The starting design is a 63-residue minibinder that lies along the edge of a β-sheet in its target, an AMIN-like domain-containing (lipo)protein from Corynebacterium.

Target: MIPIGMIVGNYDDYDQVTINFAGTNTPEWTAEYIDNPTQQGSGRPIKYDGDHALNLYIKNVAMPFEVGRDDPNLSPVPGIGSAVSEVRSGGTFEGQAQFVIGLKDSKHPYKVHTEQNPTRLIIDVQH

Starting design: MKVRFTPVEKRGDATNYLVEFFDDDGRPLGIVAMLPVPDEVTDADRFLLARLRSFGFDVSLLN

Binder G30 and V32 form backbone hydrogen bonds with target N10 and V8, pairing the binder's third strand with the target's edge. Binder R11 and N16 hydrogen-bond to the loop around target S75, while binder F55 and F57 rest against target I4 and I7, respectively.

All structures and effects described here are computed, and no binding has been measured. Each design is compared with the baseline, the best design up to that point.

## Design 1: F55I

F55I, in the binder's helix, is predicted to boost binding greatly. Isoleucine keeps phenylalanine's contacts with target I4 and N20 but leaves G5. Elsewhere, binder R11 gains a hydrogen bond to the target N73 backbone, and binder M34 meets target S75. The smaller hydrophobic side chain may let the whole binder settle better. This becomes the baseline.

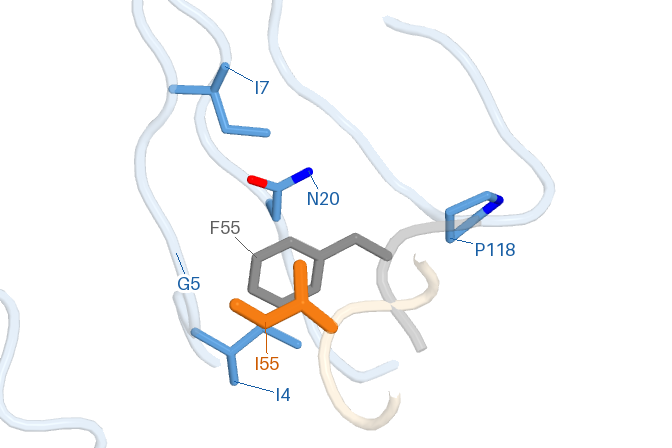
F55I near target I4, G5 and N20, with the old side chain gray, the new one orange and target residues blue. Here and below, any dashes link polar atoms that lie close in one sampled model; the text follows the consensus of the predictions, so the two can differ.

## Design 2: R51L

With R51L, also in the helix, the binder is predicted to bind much more weakly. Arginine donates hydrogen bonds to the backbone of target I4 and P72, which a leucine side chain cannot do. The variant has no reliable placement, suggesting that these bonds anchor the helix.

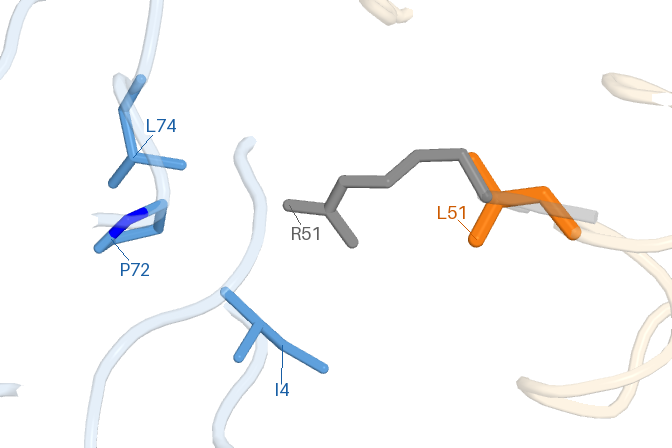
R51L beside target I4, P72 and L74.

## Design 3: R51Y and S54N

Together, R51Y and S54N are predicted to be very harmful. Tyrosine leans on target I4 without arginine's hydrogen bonds, and asparagine loses serine's faint contact with that residue. The binder moves, separating its M34 from target P78. The missing arginine is a likely cause, though S54N may contribute.

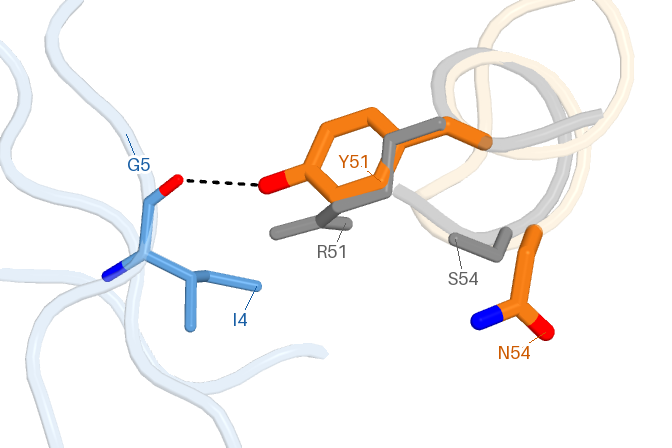
R51Y and S54N near target I4 and G5, with the old binder overlaid on the new pose.

## Design 4: L18F and I31W

L18F and I31W, in the second and third strands, are predicted to be helpful. Leucine only grazes target P78, whereas phenylalanine sits against it, a favorable pairing of aromatic and proline rings. Tryptophan retains isoleucine's contact with target I7 and adds a hydrogen bond to target Y11. Either could account for the gain, and both enter the baseline.

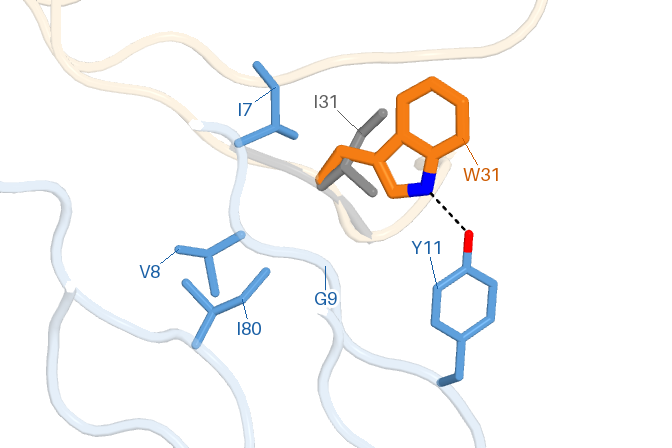
I31W near target I7, G9 and Y11.

## Design 5: M34V

Shortening a third-strand side chain with M34V is predicted to diminish binding sharply. Methionine spans target S75, V77 and P78, but valine misses P78. Binder R51 also loses its hydrogen bond to target P72. This stretch of loop seems to need methionine's reach.

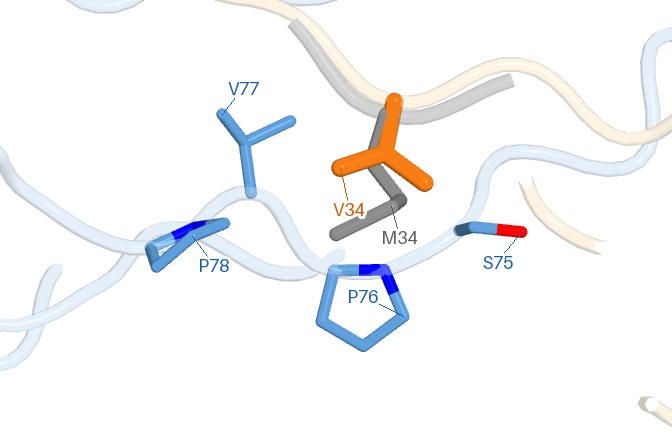
M34V alongside target S75, V77 and P78.

## Design 6: A33H and F57K

The design carrying A33H and F57K is predicted to bind far more weakly, and its position on the target is uncertain. Alanine lies just within reach of target M6, I7 and V77, where histidine may be too bulky. Lysine puts a charge where phenylalanine covered the hydrophobic target I7. Their effects cannot be separated.

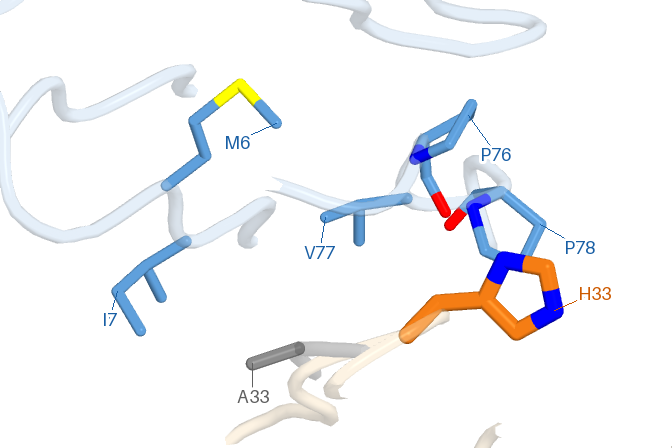
A33H near target M6, I7 and V77, overlaid on the earlier design's pose.

## Design 7: V32I

V32I adds a single carbon and is predicted to be very harmful. Valine pairs its backbone with target V8 and nestles against target V8 and I80, while the isoleucine variant yields no dependable arrangement. The fit may be sensitive to shape, but the contacts do not explain so large an effect.

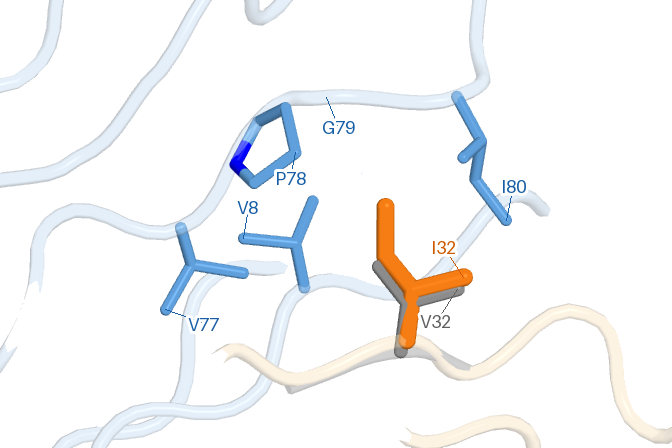
V32I near target V8, V77 and I80, overlaid on the earlier design's pose.

## Design 8: F57P

F57P, in the loop after the helix, is predicted to diminish binding severely. Proline fails to keep phenylalanine's contact with target I7, the binder repositions, and its R11 lets go of target N73. Lost hydrophobic cover and a more constrained backbone could both contribute.

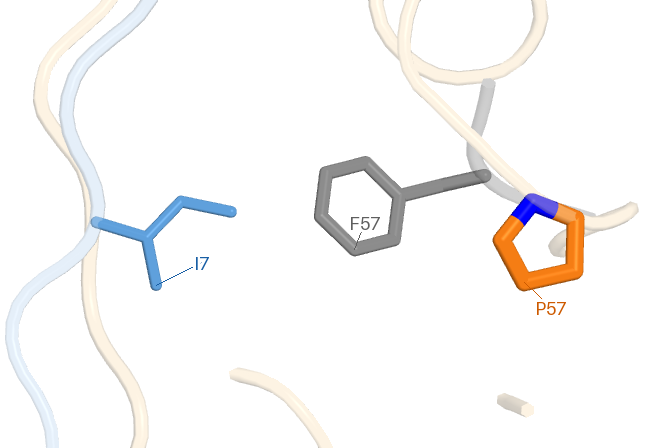
F57P beside target I7.

## Design 9: F18H and F21P

Combining F18H and F21P in the second strand is predicted to be very harmful. Histidine meets target I80 instead of P78, and proline gives up phenylalanine's contact with target I7. The binder sits differently, with its R11 detached from target N73. Proline lacks a backbone NH and may disturb the binder's sheet, though neither mutation is tested alone.

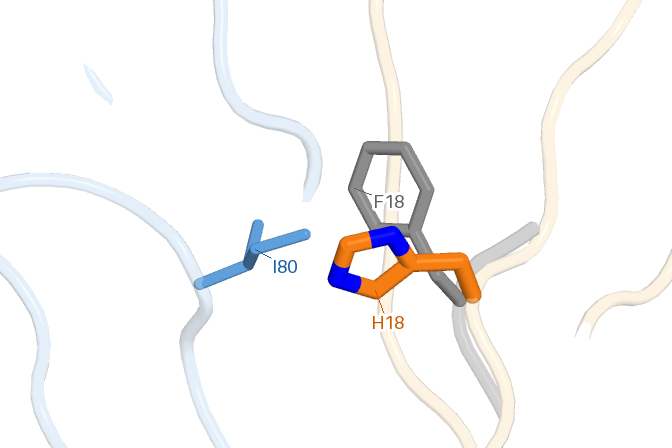
F18H near target I80, with the old binder overlaid on the new pose.

## Design 10: V32M and I55T

With V32M and I55T, the binder is predicted to bind much more weakly. No trustworthy complex emerges. Methionine changes the shape presented to target V8 and I80, while threonine brings a polar group to the hydrophobic contact with target I4. Either may be responsible.

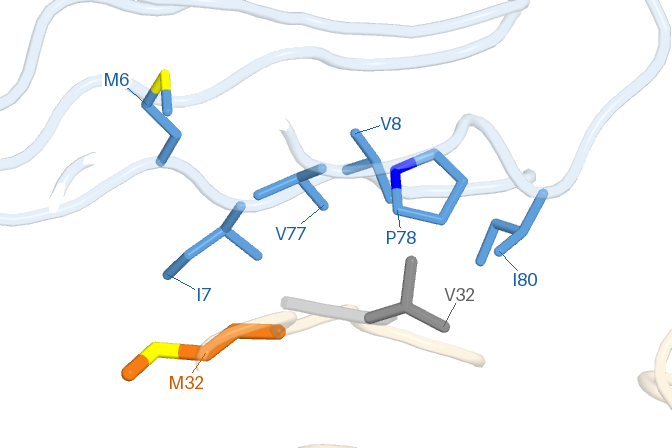
V32M near target V8, V77 and I80.

## Design 11: G30P and W31I

G30P and W31I make a binder that is predicted to bind more tightly. Proline keeps glycine's backbone hydrogen bond with target N10, presumably through its carbonyl, and adds contact with target Y11. It may also stiffen the loop entering the third strand. The restored isoleucine still meets target I7, so tryptophan's hydrogen bond to target Y11 appears dispensable here. Both mutations carry forward into the baseline.

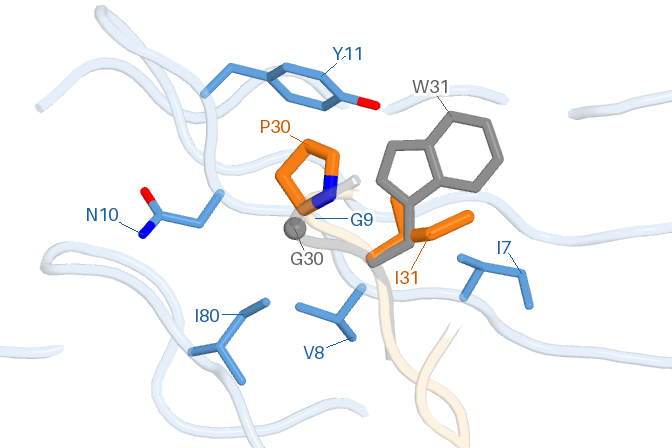
G30P and W31I near target I7, N10 and Y11.

## Design 12: R11F and F57Y

R11F and F57Y are jointly predicted to diminish binding. In the first strand, phenylalanine touches target S75 and P76 but forfeits arginine's hydrogen bonds to target N73, L74 and S75. Tyrosine stays against target I7 and adds a hydrogen bond to target N20. The loss at the polar loop probably outweighs that addition.

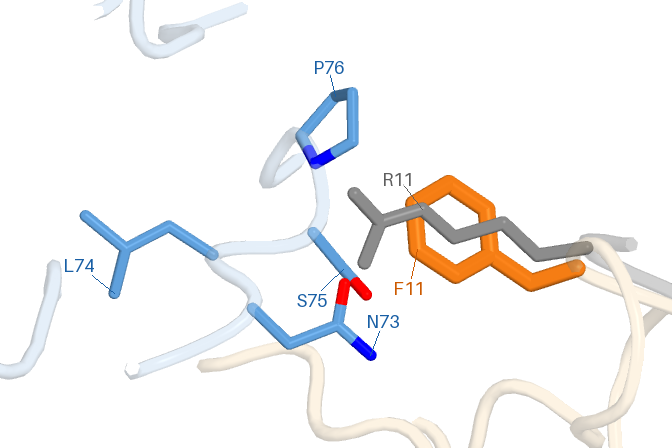
R11F beside target N73, L74, S75 and P76.

## Design 13: V32D

V32D is predicted to be very harmful. The binder no longer has a well-defined position. Aspartate would place a charge against hydrophobic target V8 and I80, and it is less suited than valine to a β-strand.

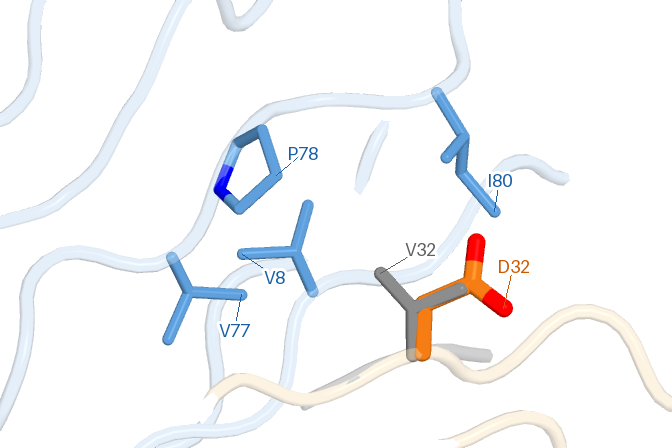
V32D near target V8 and I80, overlaid on the earlier design's pose.

## Design 14: F21I

The F21I variant is predicted to bind more weakly. Phenylalanine only brushes target I7 in this baseline, and isoleucine makes no lasting contact. Yet binder I31, V32 and I55 lose side-chain contacts with target I7, V8 and I4, respectively. The ring may therefore support other interface residues from within the binder.

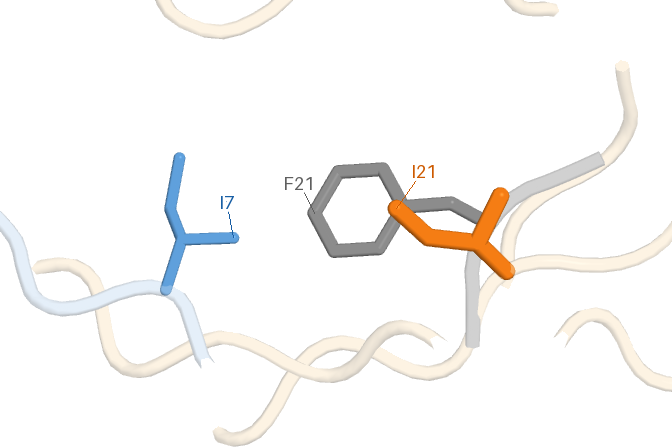
F21I near target I7.

## Design 15: V32R and R51M

V32R with R51M is predicted to be harmful. Arginine retains the backbone pairing with target V8 and contact with I80, and adds a hydrogen bond to the target G79 backbone. Methionine loses the bonds to target I4 and P72, and the binder adopts a different orientation. A long side chain can thus be accommodated at binder position 32, at least in this altered arrangement, but its own effect is unknown.

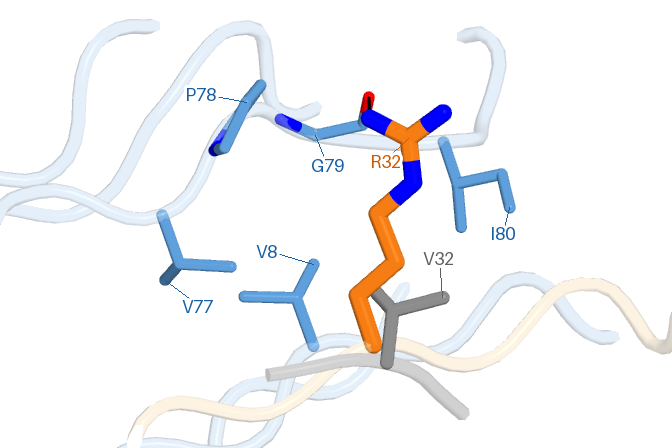
V32R near target V8, G79 and I80.

## Design 16: F18E and S54Q

F18E and S54Q together are predicted to diminish binding greatly. Glutamate scarcely meets target P78, where phenylalanine sat firmly, and glutamine only skims target I4, A22 and P118. Binder R11 and R51 lose hydrogen bonds to the backbone of target N73 and I4, respectively. Replacing the ring with a charge is a plausible cause, though S54Q may share the blame.

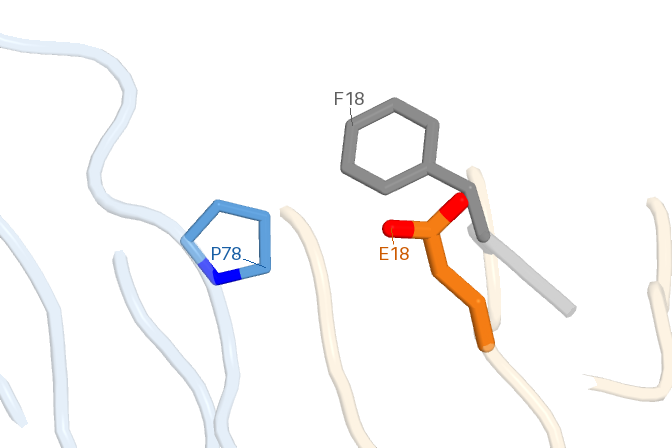
F18E beside target P78.

## What the predictions favor

The best design overall is Design 11, which differs from the start by L18F, G30P and F55I. It is predicted to bind much more tightly, with a confidently modelled interface.

Final design: MKVRFTPVEKRGDATNYFVEFFDDDGRPLPIVAMLPVPDEVTDADRFLLARLRSIGFDVSLLN

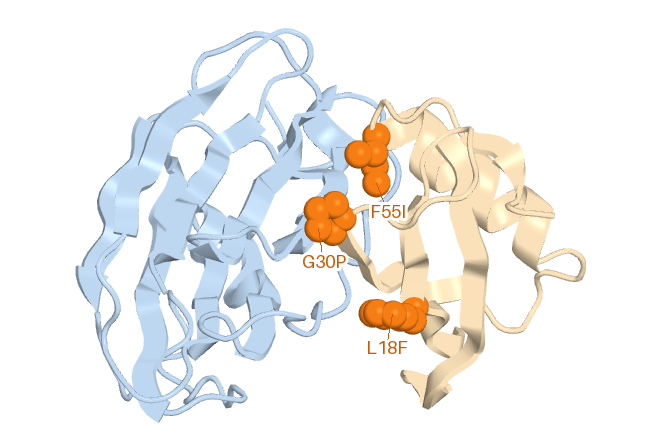
The final complex, with the target pale blue, the binder pale orange and side chains that differ from the start shown as orange spheres.

The predictions favor backbone pairing with target V8 and N10, flanked by well-fitted hydrophobic side chains. On the binder, that means valine at 32 against target V8 and I80, isoleucine at 55 against target I4, and isoleucine at 31 with an aromatic ring at 57 over target I7. Binder M34 and F18 cover target P78, binder P30 meets target Y11, and binder F21 seems to provide support. The contributions of F18 and P30 are inferred from paired mutations.

The target's exposed backbone and polar loop favor hydrogen-bond donors: binder R51 for target I4 and P72, binder R11 for target N73 through S75, and binder N16 for target S75.

The predictions argue against removing either arginine, shortening M34, placing proline at binder position 21 or 57, or pressing charges against the hydrophobic patches. Even a conservative substitution at binder V32 is predicted to be costly.